# Reshaping a minibinder for a Segetibacter response regulatory domain

Our target is a response regulatory domain-containing protein from Segetibacter.

Here is the target sequence: MGLGTVFEEQVEVTAKPRSMTNNVYKDAYPGLLEKVVLSVDDNEMNQLVIAKIMTNAGMKTVTVPNGAEAIKKLKEGLKPDFILMDLEMPVMNGMEASEFIRRNISSQIPIIINSGSVSDVQKWRLRRLGIDEFLEKPYSMKDVFSKLSKYAAVCPA

And here is our starting binder: QKEEEMRKAFKEVYDSAGNPAAKKFVLTFMNLFQLYLENDGDEEERESARRVMEKNEKKHGFSPSDFEEIFRLLQ

Predicted structure:
Amino acid sequence: MGLGTVFEEQVEVTAKPRSMTNNVYKDAYPGLLEKVVLSVDDNEMNQLVIAKIMTNAGMKTVTVPNGAEAIKKLKEGLKPDFILMDLEMPVMNGMEASEFIRRNISSQIPIIINSGSVSDVQKWRLRRLGIDEFLEKPYSMKDVFSKLSKYAAVCPA
Amino acid sequence: QKEEEMRKAFKEVYDSAGNPAAKKFVLTFMNLFQLYLENDGDEEERESARRVMEKNEKKHGFSPSDFEEIFRLLQ
């Protein structure tokens, strides 16, 4: 970690005013409305966080507990606008899933790594797959939406 | 003032966590608390989130009393 202020940074990011209504984020990030996120994470608390965050921008979330289930959904025809991929899964890890998706399913679907720690070796491997967007847990809505907006076709009314 | 008291209560739990995994849990707990419990919303949704939070406290060596002040401040 950089500075030893992880808690203070998280408090600042997550201590939101009561105006955290769906309208605020839908207005700020209109390109995300109705987009679909495939969230791959074996931690049920993280999945609850992501589901609530995505709802605030009017997004839909499909949740799966590991890489194998993610690949199954994709092979069955799910076409998500984004994939949030955790690396810290015990069954099929996020690195293996990301490699499979890039080689066998889609070279284009944005994959964002949502892990609290990513080693230099893991970053090297991901960048070779064209994956260099990362989210740190715990999430902030602003950070999540600003990063997803890079990959959405933004067309203000 | 309540915002400062809530931050202080979370800080105490965070600092008392004995390992990095427990500290990460406290941060995720705080995230869920803010997203579900501090917001006015569906009561069923809030209760479901509370149950998941309580279920996971024990996994990381916490007891309900460790977060008691935080819930008291919520009112």
């Amino acid at each position: 970690m950089g500075l030893g202020t992880v808690f203070e940074e998280q408090v600042e990011v997550t201590a939101k005013p009561r105006s955290m209504t769906n309208n605020v984020y839908k207005d700020a990030y209109p390109g995300l409305l109705e987009k679909v996120v495939l969230s791959v994470d074996d931690n049920e608390m993280n999945q609850l966080v992501i589901a609530k965050i995505m709802t605030n921008a009017g997004m839909k979330t499909v949740t799966v507990p590991n890489g194998a289930e993610a690949i199954k959904k994709l092979k069955e025809g799910l076409k998500p606008d984004f994939i949030l991929m955790d690396l810290e899964m015990p069954v099929m890890n996020g690195m293996e899933a990301s490699e499979f998706i890039r080689r066998n399913i889609s070279s284009q679907i944005p994959i964002i790594i949502n892990s609290g720690s990513v080693s230099d070796v893991q970053k090297w491997r991901l960048r070779r797959l064209g994956i260099d967007e990362f989210l740190e847990k715990p999430y902030s809505m602003k950070d999540v939406f600003s990063k997803l907006s890079k990959y959405a076709a933004v067309c203000p009314a | 003032q309540k915002e400062e008291e809530m931050r202080k209560a979370f800080k105490e739990v965070y600092d008392s966590a004995g390992n990095p995994a427990a500290k990460k849990f406290v941060l995720t707990f705080m995230n869920l608390f803010q997203l579900y419990l501090e917001n006015d919303g569906d009561e069923e949704e809030r209760e479901s989130a509370r149950r998941v939070m309580e279920k996971n406290e024990k996994k990381h060596g916490f007891s309900p009393s460790d977060f008691e002040e935080i819930f008291r401040l919520l009112q």

Every structure and binding outcome that follows is a computational prediction, and none has been measured.

## The middle helix and its neighbours

We begin with three swaps in the binder: N to H at position 31, S to A at position 48, and K to R at position 55. N31, on the middle helix, rests against the target's T14 and V49 and hydrogen bonds to the backbone of its Y139. On the third helix, S48 has no lasting contact, while K55 forms a salt bridge with the target's E44.

Predicted affinity following these swaps turns out higher, so this variant becomes the current lead. H31 still meets the target's T14 and V49, R55 keeps the salt bridge, and A48 stays out of contact. Histidine's ring may fill its site better, and alanine may steady the helix, but we cannot divide the credit.

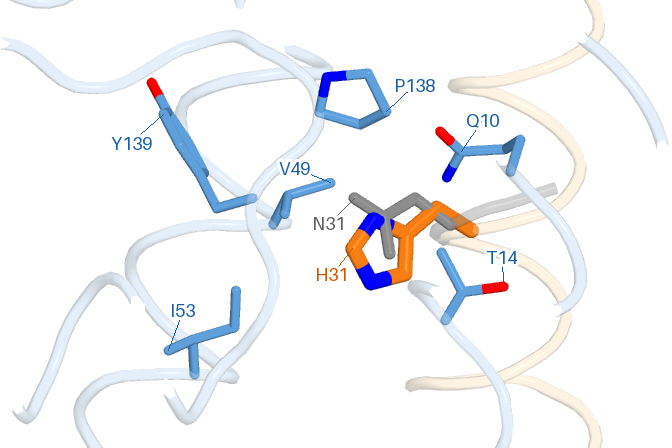
N to H at position 31, with the old side chain in gray, the new one in orange, and target residues including T14, V49 and Y139 in blue. Dashes in these pictures mark polar contacts in a single prediction; the discussion ignores those that don't recur across predictions.

Next comes A to M at position 49, where the binder's third helix just brushes the target's L48. With methionine in place, modelled binding is weaker than for the current lead. The longer side chain still only grazes L48. The binder's L27 and L35 pick up contacts, but its Y36 loses both its packing and its hydrogen bond with that leucine. Perhaps the added bulk disturbs its neighbours without finding a useful contact of its own. We keep alanine.

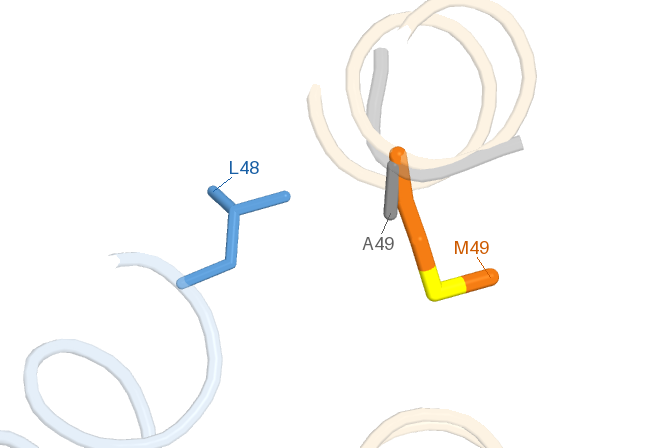
A to M at position 49, beside the target's L48.

Now take F to T at position 10, F to Y at position 29, and H to F at position 31. In the current lead, F10 on the first helix leans on the target's F7, F29 on its M45, and H31 on its T14 and V49.

This mutant is expected to bind far less avidly than the current lead. It has no reliable placement on the target, so there are no new contacts to read. Shrinking one hydrophobic contact, adding a hydroxyl to another and removing histidine's polar atoms could each do harm.

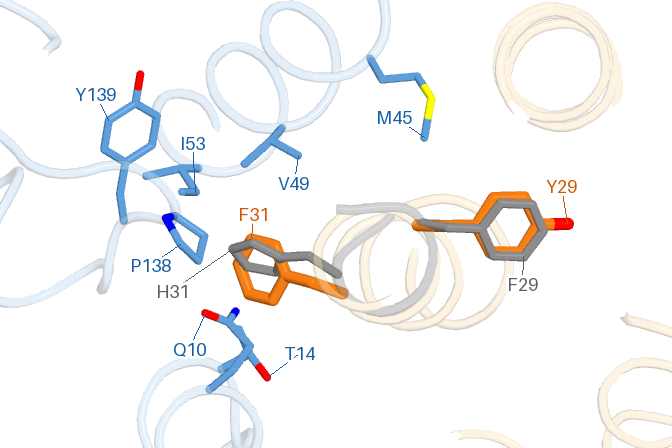
H to F at position 31 and F to Y at position 29, laid onto the current lead's pose near the target's T14, M45, V49 and Y139.

Our next variant pairs K to R at position 11 with L to K at position 27. Both original residues lie against the target's F7, and L27 also reaches its Q10. Computed affinity following these swaps turns out far lower, and the bound arrangement is again uncertain. The natural suspect is position 27, where a charged side chain replaces a greasy one used for packing, although the arginine could contribute too.

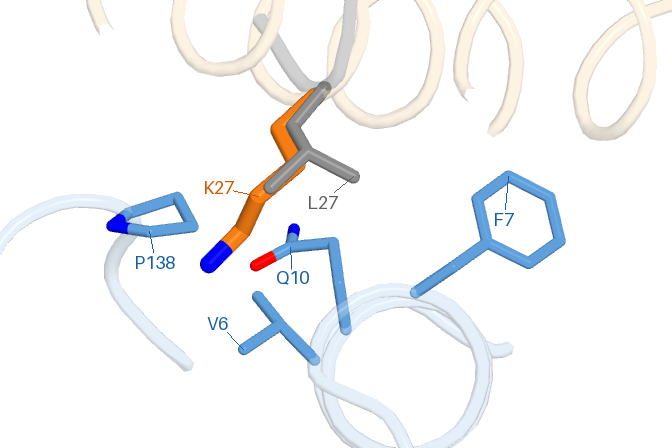
L to K at position 27, laid onto the current lead's pose beside the target's V6, F7, Q10 and P138.

## Around the target's M45

Consider T to G at position 28, Q to N at position 34, and R back to K at position 55. The binder's T28 sits against the target's M45, Q34 hydrogen bonds to its T14, and R55 pairs with its E44.

With these swaps in place, predicted binding is far weaker than for the current lead. The binder shifts on the target. G28 only skims the target's M45, N46 and V49, and N34 finds no steady partner, though K55 keeps the salt bridge. Contacts also rearrange at the binder's M30, H31, L32 and L35. Glycine probably costs both packing and helix stability, and asparagine may be too short to reach the target's T14.

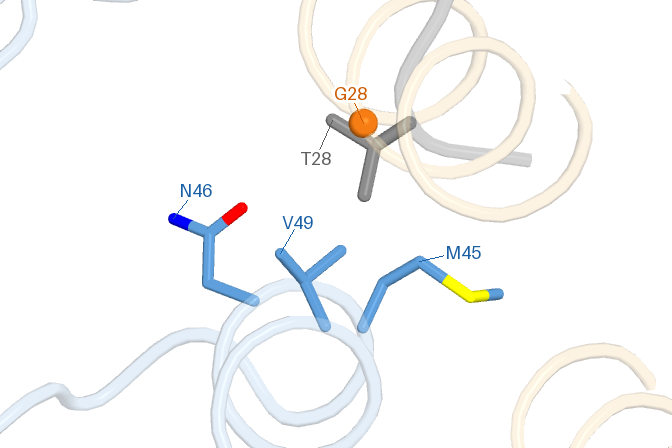
T to G at position 28, facing the target's M45, N46 and V49.

What about T to S at position 28, by itself? This keeps the hydroxyl and removes a methyl group from a residue touching the target's M45. The serine mutant is predicted to bind far less avidly than the current lead. Yet S28 still touches M45 and adds a hydrogen bond to the target's N43. The contacts do not explain this drop, and the current lead is unchanged.

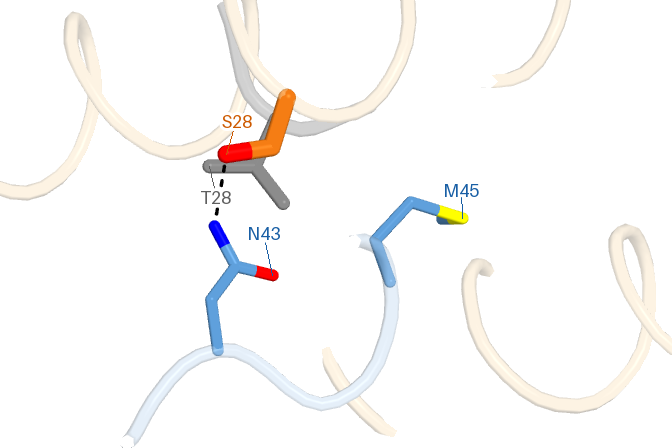
T to S at position 28, with the target's N43 and M45.

One residue along, we have F to M at position 29, whose ring also lies against the target's M45. Modelled affinity following this swap turns out far lower. M29 maintains that contact, while the binder's neighbouring M30 loses touch with the target's Q10. Both side chains are hydrophobic, so the difference may be shape: a flexible chain could give less support than a broad, rigid ring.

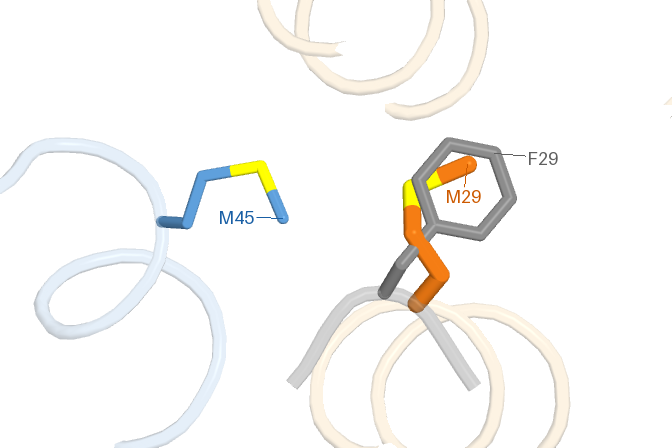
F to M at position 29, next to the target's M45.

The next variant combines F to M at position 29 with L to F at position 27 and E to L at position 45. Beforehand, F29 meets the target's M45, L27 meets its F7 and Q10, and the binder's E45 forms a salt bridge with the target's K52.

With all three in place, computed binding is far weaker than for the current lead, and no trustworthy complex emerges. We have already seen M29 do badly alone. In addition, leucine cannot make the salt bridge, and a ring at position 27 may crowd the target's F7.

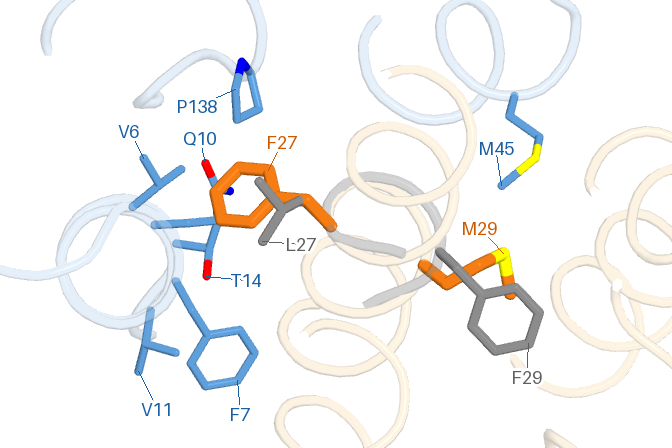
L to F at position 27 and F to M at position 29, laid onto the current lead's pose near the target's F7, Q10 and M45.

Now F to M at position 29 comes with M to L at position 30 and Q to E at position 34. Along this stretch of the middle helix, F29 touches the target's M45, M30 spans its F7, Q10 and V11, and Q34 hydrogen bonds to its T14.

This mutant is expected to bind less avidly than the current lead. M29 stays on M45, but L30 reaches only the target's F7 and V11. E34 loses the hydrogen bond and hardly meets the target's T14, A15 and K16. Methionine's reach at position 30 and a neutral amide at position 34 may suit this surface better. Still, the loss is smaller than with M29 alone, so we cannot call either companion harmful by itself.

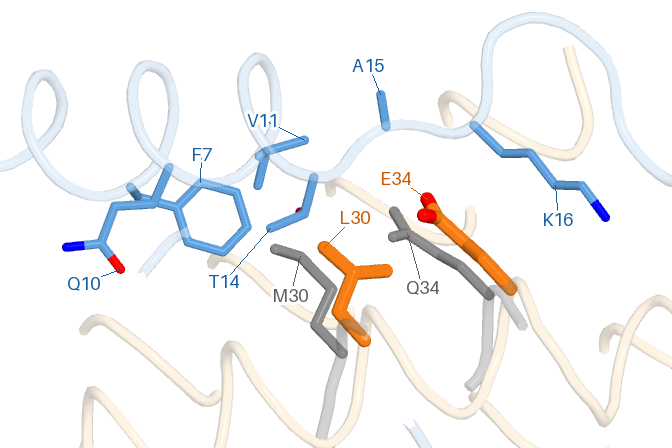
M to L at position 30 and Q to E at position 34, with target residues including F7, Q10, V11 and T14.

## From the target's N43 to its K52

Here we combine T to S at position 28 with G to A at position 41. T28 rests on the target's M45, while G41 lies in the loop between the binder's second and third helices, with no regular target contact.

With this pair in place, predicted binding is stronger than for the current lead, and we carry both swaps forward. S28 hydrogen bonds to the target's N43 and fits against its M45 and N46, while A41 just brushes its K52. Elsewhere, the binder's H31, L35 and V52 gain packing against the target's Y139, I53 and M45, respectively. The binder's Y36 lets go of the target's L48, and the binder's N56 leaves M45.

Remember that serine alone is predicted to do badly in this same background. The difference is A41, which may restrict the loop and help seat the helices. We have no result for alanine without serine, so the lesson applies to the pair.

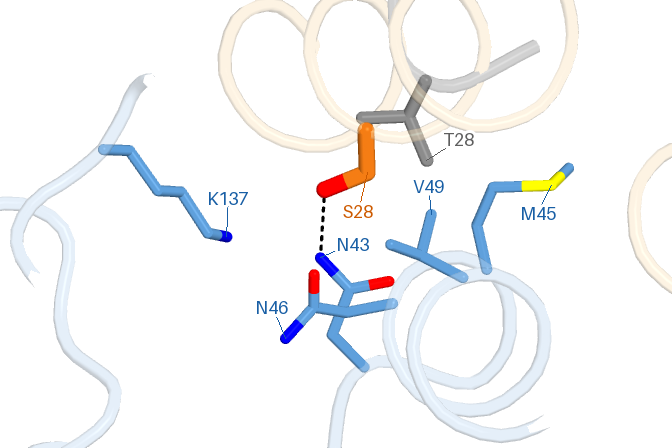
T to S at position 28, among target residues including N43, M45 and N46.

Next is Y to W at position 36, at the end of the middle helix, where tyrosine now lies against the target's K52. The tryptophan mutant is predicted to bind more avidly than the current lead, and it takes over that role. W36 has the same partner. Lysine carries a long hydrocarbon stem beneath its charge, and the larger ring plausibly covers that stem better.

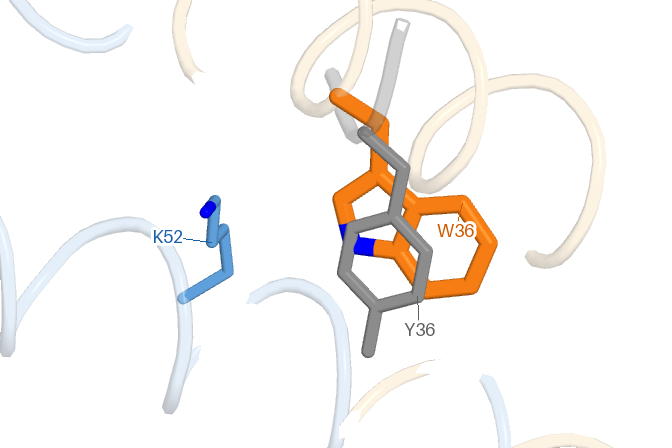
Y to W at position 36, alongside the target's K52.

## The third helix, the N terminus and the M45 contact

We move to F to M at position 29 together with V to T at position 52. F29 contacts the target's M45, and the binder's V52, on the third helix, nestles among the target's E44, M45 and L48.

Computed affinity following these swaps turns out lower. Both new residues keep the old partners. The binder's N39 gains a hydrogen bond to the target's N56, while the binder's E45 loses packing against the target's K52. Threonine's hydroxyl may be unwelcome beside methionine and leucine, but M29 could account for the loss by itself.

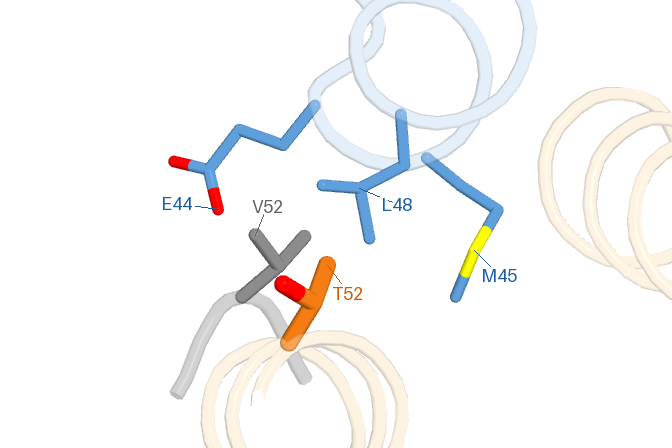
V to T at position 52, facing the target's E44, M45 and L48.

Another variant joins F to M at position 29 with M to Y at position 53. F29 again starts against the target's M45, and M53, on the third helix, has no consistent target contact.

With these swaps in place, modelled binding is weaker than for the current lead. M29 still meets M45, which Y53 only grazes. The binder's H31 gains packing against the target's T14 but loses its hydrogen bond to the backbone of the target's Y139. The backbone of the binder's D40 also loses its bond to the target's K52. A ring at position 53 apparently cannot fully replace the one removed from position 29.

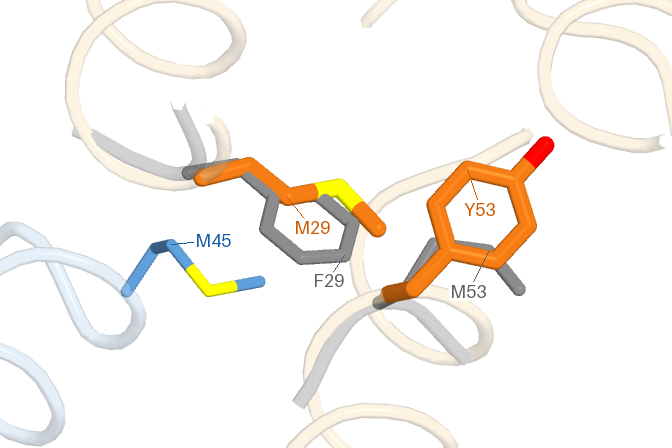
F to M at position 29 and M to Y at position 53, around the target's M45.

We return to A to M at position 49, now in a background where alanine lightly touches the target's M45 and L48. This mutant is expected to bind far less avidly than the current lead. M49 makes only a glancing contact with L48. The contacts say little about the size of the drop, but losses in both backgrounds suggest that methionine fits poorly here.

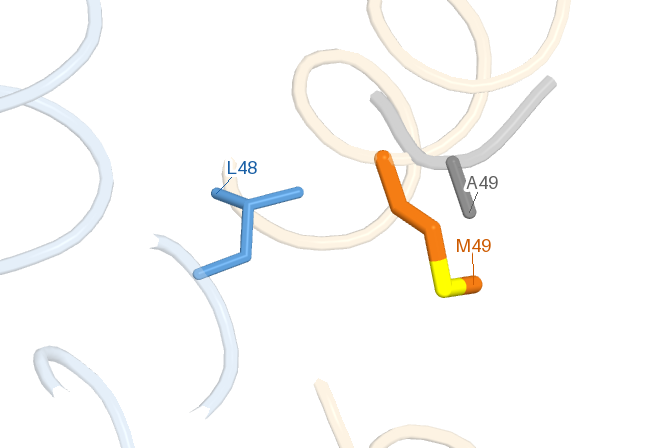
A to M at position 49, near the target's L48.

Now consider Q to S at position 1, at the binder's N terminus, where glutamine has no steady contact with the target. Predicted affinity following this swap turns out far lower. Serine makes no steady contact either, so the interface offers no explanation, and we should be wary of drawing a chemical rule from it.

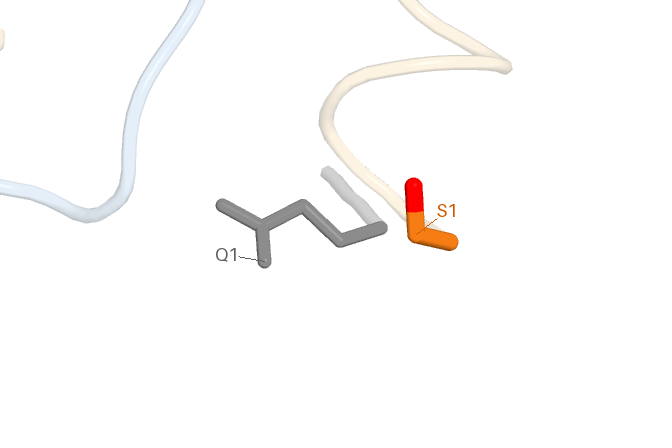
Q to S at position 1, with no target residue close enough to be drawn.

Back on the middle helix, take F to Y at position 29 alone, adding a hydroxyl to the ring that meets the target's M45. With tyrosine in place, computed binding is far weaker than for the current lead. Y29 still lies against M45, but its hydroxyl may be crowded or lack a polar partner. Together with the methionine results, this suggests a need for a ring that is entirely nonpolar.

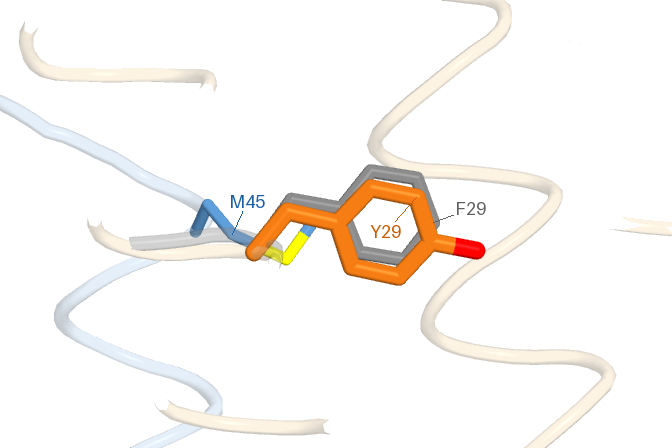
F to Y at position 29, beside the target's M45.

## The whole interface

The best design overall is the variant that introduces W36, which also carries S28, H31, A41, A48 and R55. It is predicted to bind far better than our starting binder, and its interface is modelled with confidence.

Here is its sequence: QKEEEMRKAFKEVYDSAGNPAAKKFVLSFMHLFQLWLENDADEEEREAARRVMERNEKKHGFSPSDFEEIFRLLQ

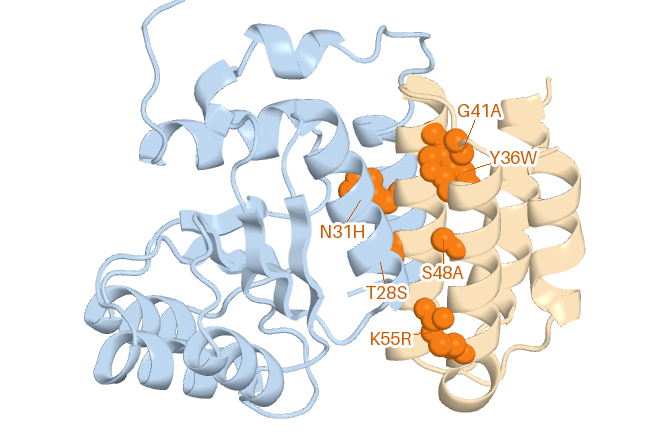
The whole final complex, with the target in pale blue, the binder in pale orange, and side chains that differ from the start as orange spheres.

So what does this target want? The predictions favor a hydrophobic centre, with the binder's F25, F29, L32, L35 and V52 covering the target helix that bears M45, L48, V49 and I53. Position 29 gives the clearest preference, for phenylalanine over methionine or tyrosine. In a second patch, the binder's F10, Y14, L27 and M30 gather around the target's F7.

Around these patches, the favored design supplies well-placed polar groups: H31 for the backbone of the target's Y139, Q34 for its T14, and a positive charge at position 55 for its E44. The target's K52 is met by a negative charge at position 45 and a large ring at position 36, preferably tryptophan. Serine at position 28 reaches the target's N43, but is favored only alongside alanine at position 41.

The predictions argue against replacing F29 or putting methionine's bulk at position 49. More tentatively, because these swaps come in groups, they discourage a small residue at position 10, a charge or ring at position 27, glycine at position 28, and giving up the hydrogen bond at position 34 or the salt bridge at position 45.